# A minibinder for TsaE, one mutation set at a time

What is the target? It is TsaE, the tRNA threonylcarbamoyladenosine biosynthesis protein from *Roseibacillus ishigakijimensis*, an ATPase that helps bacteria make a modified tRNA base. The sequence used may be a single domain of it.

Target sequence: MEFQIFCPTAEKLVREAELFAQKLAPGSVVALVGGLGMGKTHWTKGVLSGLGSPEVVTSPTFSLLQEYSGGSLPVFHFDLYRLQHEAEVLNLGWDDYLEAGGVVVAEWADLFPDLFPPETIWLEIREKDGGREVRTRMQP

Where does the binder sit? The site combines target helices, strands and loops. It offers nonpolar and aromatic surface (Val14, Val56, Phe62, Tyr81, Leu111), basic residues (Arg15, Lys45, Arg82), acidic ones (Glu11, Glu18, Asp79, Glu107) and polar Thr41, His42, Ser49 and Thr61. The binder is a small protein with an N-terminal loop and two helices that face this site.

Starting design, the first reference: SPPNRENLTKEEALQFIKELYAHVQQDAIETEEFQEFQFARMREEAAGSEEGLAEVAEKRKAFYEEEEQNHKQAKREYEQMMEEAENAQ

Here is the predicted structure of the unmutated complex.
Amino acid sequence: MEFQIFCPTAEKLVREAELFAQKLAPGSVVALVGGLGMGKTHWTKGVLSGLGSPEVVTSPTFSLLQEYSGGSLPVFHFDLYRLQHEAEVLNLGWDDYLEAGGVVVAEWADLFPDLFPPETIWLEIREKDGGREVRTRMQP
Amino acid sequence: SPPNRENLTKEEALQFIKELYAHVQQDAIETEEFQEFQFARMREEAAGSEEGLAEVAEKRKAFYEEEEQNHKQAKREYEQMMEEAENAQ
């Protein structure tokens, strides 16, 4: 999967994430890279909406992991920002979630790039021209 | 950058916790923006239905009530982390 999309508004970003969600399958891993306020949260909420989830998506920054089961695929939403060691990610059951047949969405994924399988969809969200650019990356 | 927080000084740990809370607050802003976009869609779909518009208003009220509780919880977690970092030797 390869793309590069310019999103001049948060609404466009969410709509693109909803379309992106249509391409996800059981076992898909989505790794989000971008600074604070770049739209990782909007993208994640758009993915959940695109999978038909009725649930309100909240940041797992303190809880580290939130599970959503109300859509067409289960979604395991990780935020790795506050973790210091790979062992802490593994202690959350990371390997089990990778194999659970749902979609893993991880914010700040580039903090622990070696934990992600080769088929991971790496997405970078960056500021561009007063909006946001979302693009696939070949590497973390 | 948040990577590699091993061996932080107390000052660096406190600063990281402040940045972590800023991340949570930014996520809350994006959540409200997303949800207001969804409410606008729902109002447009309910146009011409007093009952439908009332249902959207009730959902909006419930959303902000829950968001208020989420903000309070995040603030408690932040204050706890700050206190623990201040008391670390």

How are the designs compared? Structures and outcomes alike are computed, by setting a prediction model's ratings of the interfaces side by side; nothing here is measured.

## L20A/A22R/Q26R

What happens when three positions on the binder's first helix change together? Leu20 packs against target Thr61, Phe62, Tyr81 and Arg82, Gln26 lies on Leu36 and Gly37, and Ala22 only grazes Leu36.

The design underperforms the reference in silico, so the reference stays. The model settles on no reliable placement for the new side chains. A likely factor is that alanine is too small to cover what Leu20 covers, though the arginines may matter too.

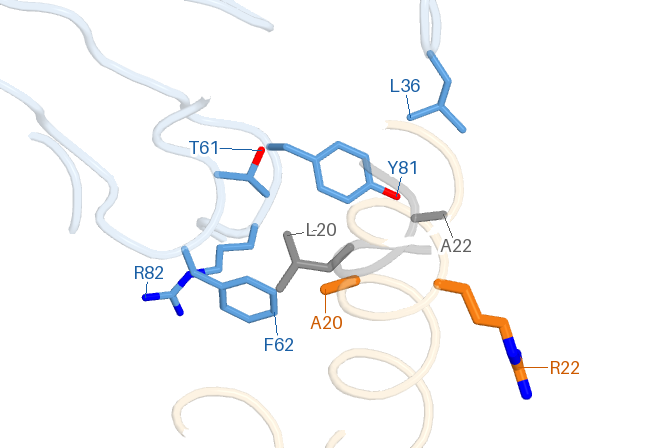
Close-up of L20A and A22R near target Leu36, Thr61, Phe62, Tyr81 and Arg82, with old side chains gray, new ones orange and target residues blue. Dashes in these pictures mark polar contacts in a single prediction; the description keeps to bonds found in a majority of the models.

## F16Y/H23F/Q38L

Can the first helix trade polarity at three places? Phe16 packs on target Tyr81 and Arg82. His23 packs on Leu36, Thr61 and Trp108 and hydrogen-bonds to Thr61 and Asp79. Gln38 has only light contact with Glu18 and Ser49.

The combination is predicted to impair binding, and the reference is unchanged. No dependable new contacts can be read from the model. Phenylalanine at 23 cannot make the side-chain hydrogen bonds of histidine, which may be part of the cost.

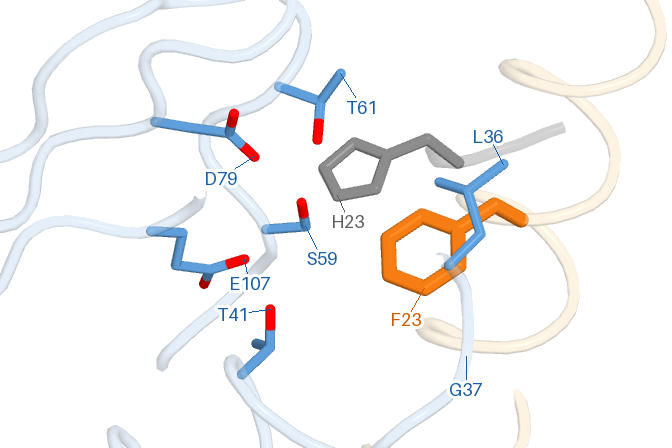
Close-up of H23F with target Leu36, Gly37, Thr41, Ser59, Thr61, Asp79 and Glu107.

## E30S/R41I/E77I

Does the binder need its charged side chains here? Glu30 packs on target Thr41 and His42 and hydrogen-bonds to His42. Arg41 forms a salt bridge with Glu18 while lying against the like-charged Arg15. Glu77, on the second helix, packs on Phe62.

In silico, this design falls behind the reference, which is retained. The modelled pose is too uncertain to give new contacts. All three mutations remove a charge, and the loss of the Arg41 salt bridge is one plausible reason.

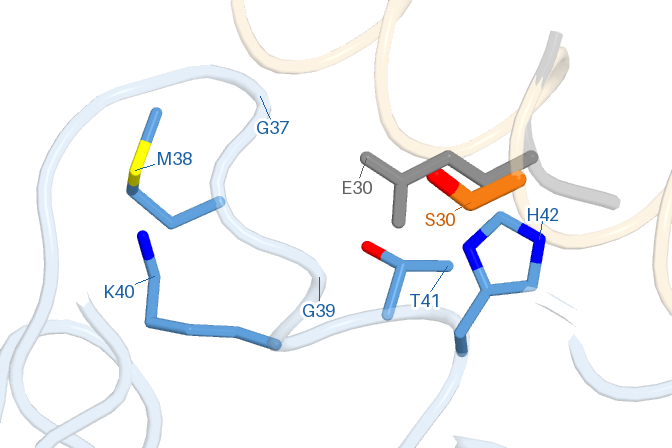
Close-up of E30S, the variant laid onto the earlier design's pose, with target Gly37, Met38, Gly39, Lys40, Thr41 and His42.

## E6Q/F34M

What if a loop acid becomes its neutral counterpart while an aromatic becomes a flexible thioether? Glu6 hydrogen-bonds to and packs on target His85; Phe34 packs on Val14, Lys45 and Ser49.

The pair is predicted to impair binding and is not kept. Neither new residue has a trustworthy position in the model. The lost charge at 6 and the lost aromatic ring at 34 are both candidate causes, and nothing here separates them.

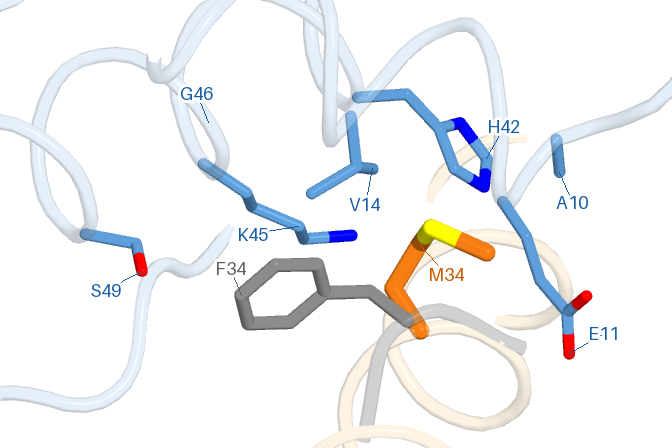
Close-up of F34M with target Ala10, Glu11, Val14, His42, Lys45, Gly46 and Ser49.

## P3R/E79L

Can the N-terminal loop do more? Pro3 packs on target Leu111, while Glu79 on the second helix has no steady target contact.

This design outperforms the reference in silico by a wide margin and becomes the new reference. Arg3 now hydrogen-bonds to the backbone of Tyr81 and Leu83 and packs on Gln84 and Leu111; Leu79 still touches nothing steadily. Elsewhere, Thr31 gains packing on Thr58, Gln35 on Val56, and Gln38 a hydrogen bond to Arg15, although His23 loses its contacts with Thr61. Arginine's long polar side chain probably helps, but the two mutations are not tested apart.

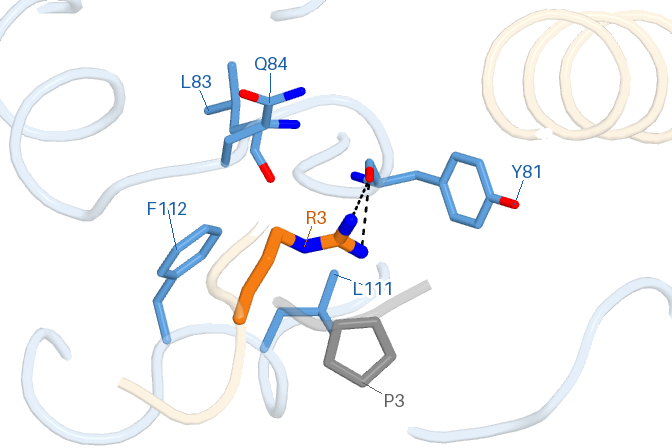
Close-up of P3R with target Tyr81, Leu83, Gln84, Leu111 and Phe112.

## N4D/F37L/Q73Y

How do a loop, a first-helix and a second-helix mutation fare together? In the reference, Asn4 lightly meets target Gln84, Phe37 packs on Ala10, Glu11 and Val14, and Gln73 packs on Thr61.

The design is predicted to impair binding severely, so the reference holds. The whole pose moves: Leu37 has only faint contact with Gly130, Asp4 has none that lasts, and Tyr73 hydrogen-bonds to Gln66. Leucine's smaller, non-aromatic side chain may anchor the helix less well, but the shift could come from any of the three.

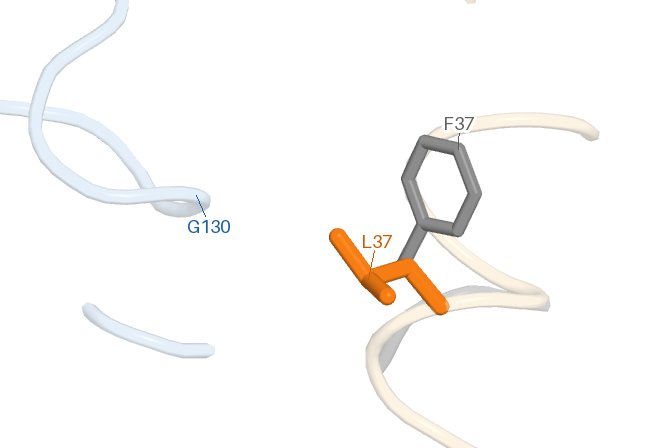
Close-up of F37L, the old binder laid onto the new pose, with target Gly130.

## A28V/E30S

Is Glu30 replaceable when Ala28 also changes? Glu30 hydrogen-bonds to the backbone of target Thr41 and packs on Thr41 and His42, and its own backbone bonds to His42. Ala28 has no steady contact.

It underperforms heavily in silico, and the reference remains. Ser30 keeps only a slight touch on His42, and Val28 gains nothing. Thr31 also loses Thr58, and Gln38 its hydrogen bonds to Arg15 and Ser49. Serine is probably too short to replace glutamate's reach.

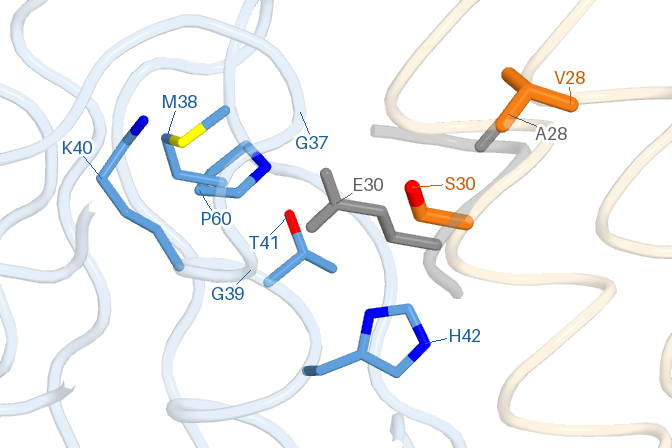
Close-up of E30S and A28V with target Gly37, Met38, Gly39, Lys40, Thr41, His42 and Pro60.

## L14K/E66I/Q73E

What do three changes away from the busiest contacts do? Neither Leu14 nor Glu66 steadily touches the target; Gln73 packs on target Thr61.

Binding is predicted to improve, and this design is carried forward as the reference. Ile66 now packs on Thr58, and Arg5 gains a hydrogen bond to the backbone of Arg82. Lys14 and Glu73 make no steady contact, and the backbone bond from Glu30 to His42 disappears. Nonpolar packing by Ile66 is a reasonable explanation, though the three mutations are never separated.

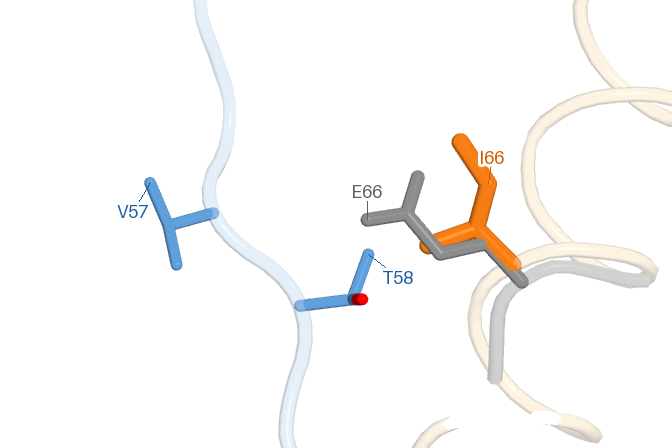
Close-up of E66I with target Val57 and Thr58.

## R3Y/D27P/Q38T

Could an aromatic serve at position 3 while two helix positions change? Arg3 hydrogen-bonds to the backbone of target Tyr81 and packs on Tyr81 and Leu111. Asp27 hydrogen-bonds to Thr41, despite nearby acidic Asp79 and Glu107, and Gln38 hydrogen-bonds to Arg15 and Ser49.

The design is far weaker than the reference in silico and is dropped. Its side chains cannot be placed with confidence. Proline cannot supply the side-chain hydrogen bond of Asp27, which may contribute alongside the other two changes.

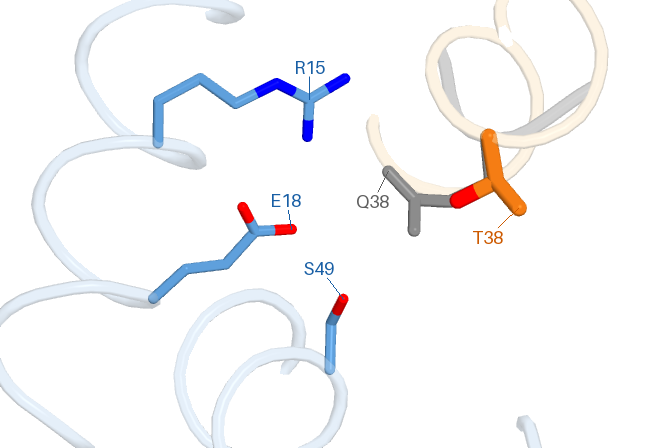
Close-up of Q38T, the variant laid onto the earlier design's pose, with target Arg15, Glu18 and Ser49.

## L20D/Q38H

What if Leu20, packed on target Phe62, Tyr81 and Arg82, becomes acidic while Gln38, bonded to Arg15 and Ser49, becomes histidine?

A large predicted loss of binding follows, leaving the reference in place. The model offers no firm contacts for either new residue. Placing a charge against Phe62 and Tyr81 is a likely penalty, even with Arg82 nearby, but the share due to His38 is unknown.

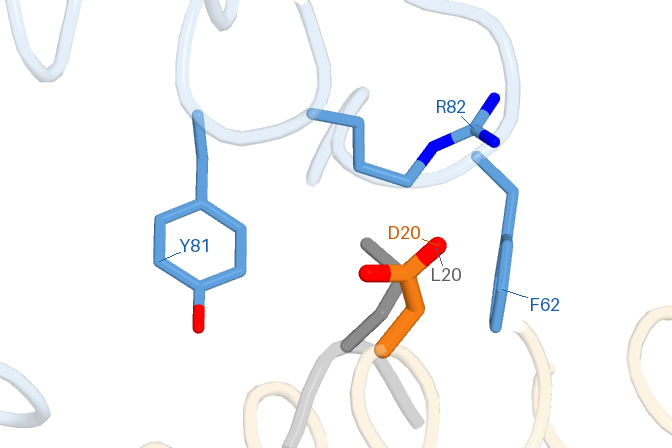
Close-up of L20D with target Phe62, Tyr81 and Arg82.

## Y21R/F37W/N70Q

Does a larger aromatic suit position 37? Phe37 packs on target Ala10, Glu11 and Val14. Tyr21 lightly meets Phe62, and Asn70 packs on Thr61.

This set underperforms by a large margin in silico, and the reference stands. Trp37 still packs on Glu11 and Val14 and adds a hydrogen bond to Glu11, while Gln70 bonds to the backbone of Ser59. Against that, Gln35 loses Val56 and Phe63 loses Thr58. These contacts do not clearly explain so large a drop.

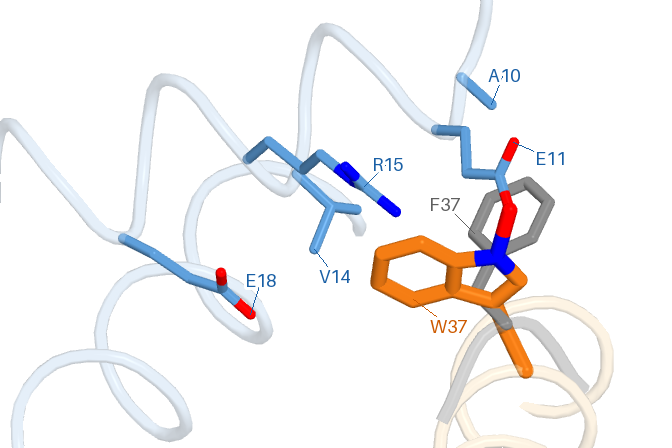
Close-up of F37W with target Ala10, Glu11, Val14, Arg15 and Glu18.

## R3Y/E6K/E33A

How much rests on the polar loop and on Glu33? Arg3 bonds to the backbone of target Tyr81 and packs on Tyr81 and Leu111, Glu6 hydrogen-bonds to and packs on His85, and Glu33 hydrogen-bonds to His42.

Predicted binding is much poorer, so none of this is adopted. No replacement contact is modelled reliably. Alanine at 33 cannot form the side-chain hydrogen bond, and lysine at 6 reverses the charge; either may hurt.

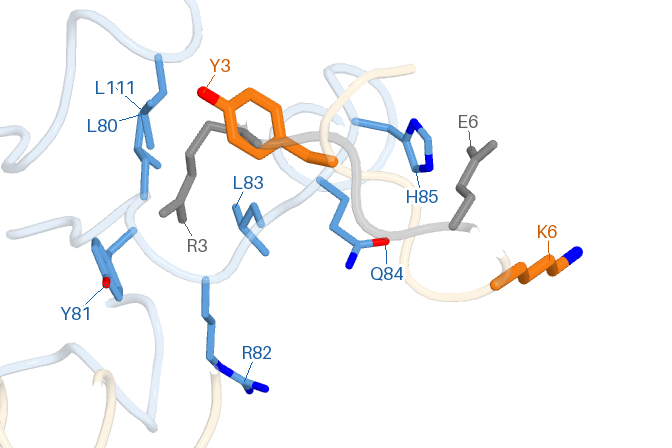
Close-up of R3Y and E6K with target Leu80, Tyr81, Arg82, Leu83, Gln84, His85 and Leu111.

## Q35H/F37L/E77A

What follows when three packing residues change? Gln35 packs on target Val56, Phe37 on Ala10, Glu11 and Val14, and Glu77 on Phe62.

The design trails the reference badly in silico and is set aside. His35 and Leu37 have no steady contacts, whereas Ala77 still packs on Phe62. Phe63 and Ile66 both lose Thr58. The smaller Leu37 again may fill its place poorly, but His35 changes at the same time.

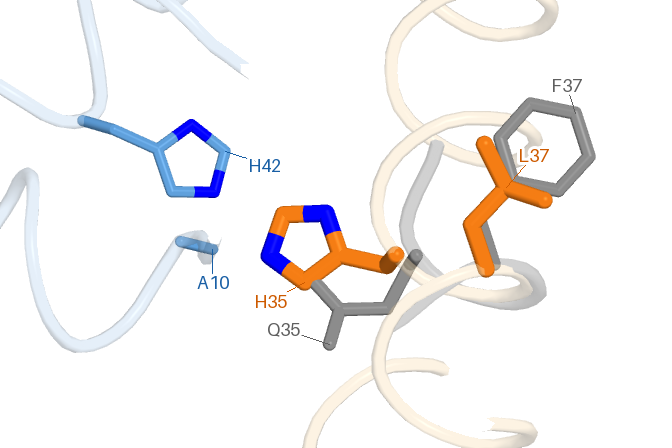
Close-up of F37L and Q35H, the old binder laid onto the new pose, with target Ala10 and His42.

## E30G/N70P

Can position 30 do without a side chain? Glu30 hydrogen-bonds to the backbone of target Thr41 and His42 and packs on both; Asn70 packs on Thr61.

Binding is predicted to be strongly impaired, and the reference continues. The new residues have no well-defined pose. Glycine has no side chain with which to replace Glu30's bonds, a probable part of the loss, with N70P a possible second part.

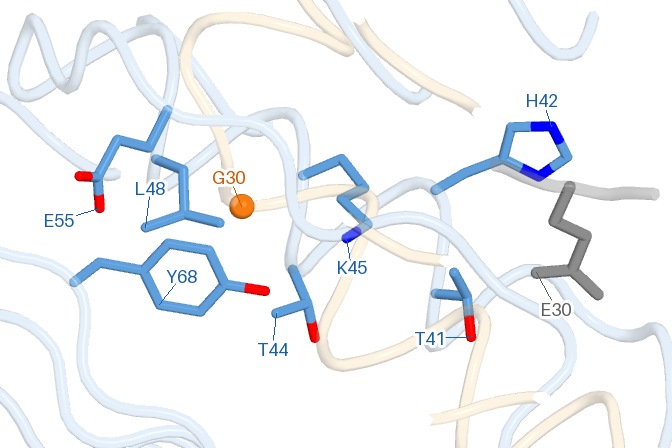
Close-up of E30G, the variant laid onto the earlier design's pose, with target Thr41, His42, Thr44, Lys45, Leu48, Glu55 and Tyr68.

## A28I/Q38E/H71K

Would an acid at 38 pair better with target Arg15? Gln38 hydrogen-bonds to Arg15 and Ser49. Ala28 has slight contact with Ser59, and His71 has no steady one.

The design underperforms in silico, so the reference is kept. Glu38 does form a salt bridge with Arg15, but it also sits near like-charged Glu18, a plausible offset. His23 regains packing on Thr61, while Gln35 loses Val56 and both Phe63 and Ile66 lose Thr58. Ile28 and Lys71 make no steady contact.

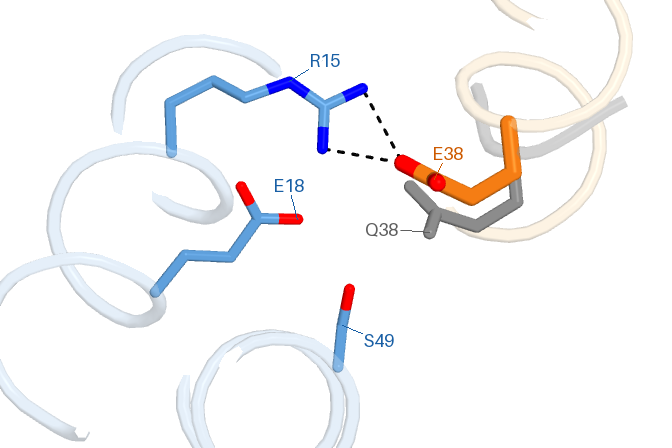
Close-up of Q38E with target Arg15, Glu18 and Ser49.

## F16L/Q26G/E67R

Can three contact residues be exchanged at once? Phe16 packs on target Tyr81 and Arg82, Gln26 on Leu36 and Gly37, and Glu67 on Thr58 and Ser59, with a hydrogen bond to the backbone of Ser59.

The predicted damage is large, and the reference is not replaced. All three new residues lack steady contact. Glu33 gains packing on His42, but Glu6 loses its bond to His85. Lost side-chain size at 16 and 26 probably contributes, as may the reversed charge at 67.

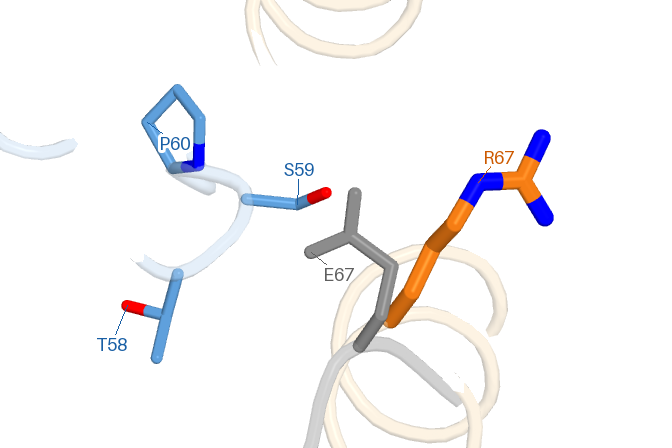
Close-up of E67R with target Thr58, Ser59 and Pro60.

## The final design

Which design is best overall? It is the one carrying P3R/E79L and then L14K/E66I/Q73E, predicted to bind far better than the start.

Final sequence: SPRNRENLTKEEAKQFIKELYAHVQQDAIETEEFQEFQFARMREEAAGSEEGLAEVAEKRKAFYEIEEQNHKEAKREYLQMMEEAENAQ

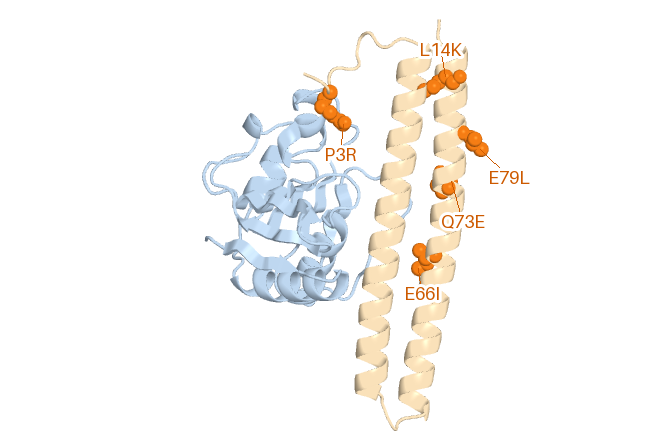
The whole final complex, target pale blue and binder pale orange, with the side chains that differ from the start as orange spheres.

## What this target wants from a binder

Which positions carry the interface? The predictions favor nonpolar packing at Leu20 against target Phe62 and Tyr81, and aromatics at Phe16, Phe34 and Phe37. At 37, neither leucine nor tryptophan does well, though always alongside other mutations. Ile66 adds packing on Thr58 in a design that improves.

Where is polarity useful? Arg3 suits the backbone around Tyr81, and tyrosine there appears only in weaker sets. Glu30 is favored beside Thr41 and His42, where serine and glycine both accompany losses. Gln38 looks better than leucine, threonine, histidine or glutamate between Arg15, Glu18 and Ser49. Glu6, near His85, and Arg41, paired with Glu18, also look worth keeping.

What should be avoided? The predictions disfavor a charge at 20, shortened side chains at 30, and broad swaps among contacting residues. Because every design combines mutations, these are leads for single-mutation tests, not settled rules.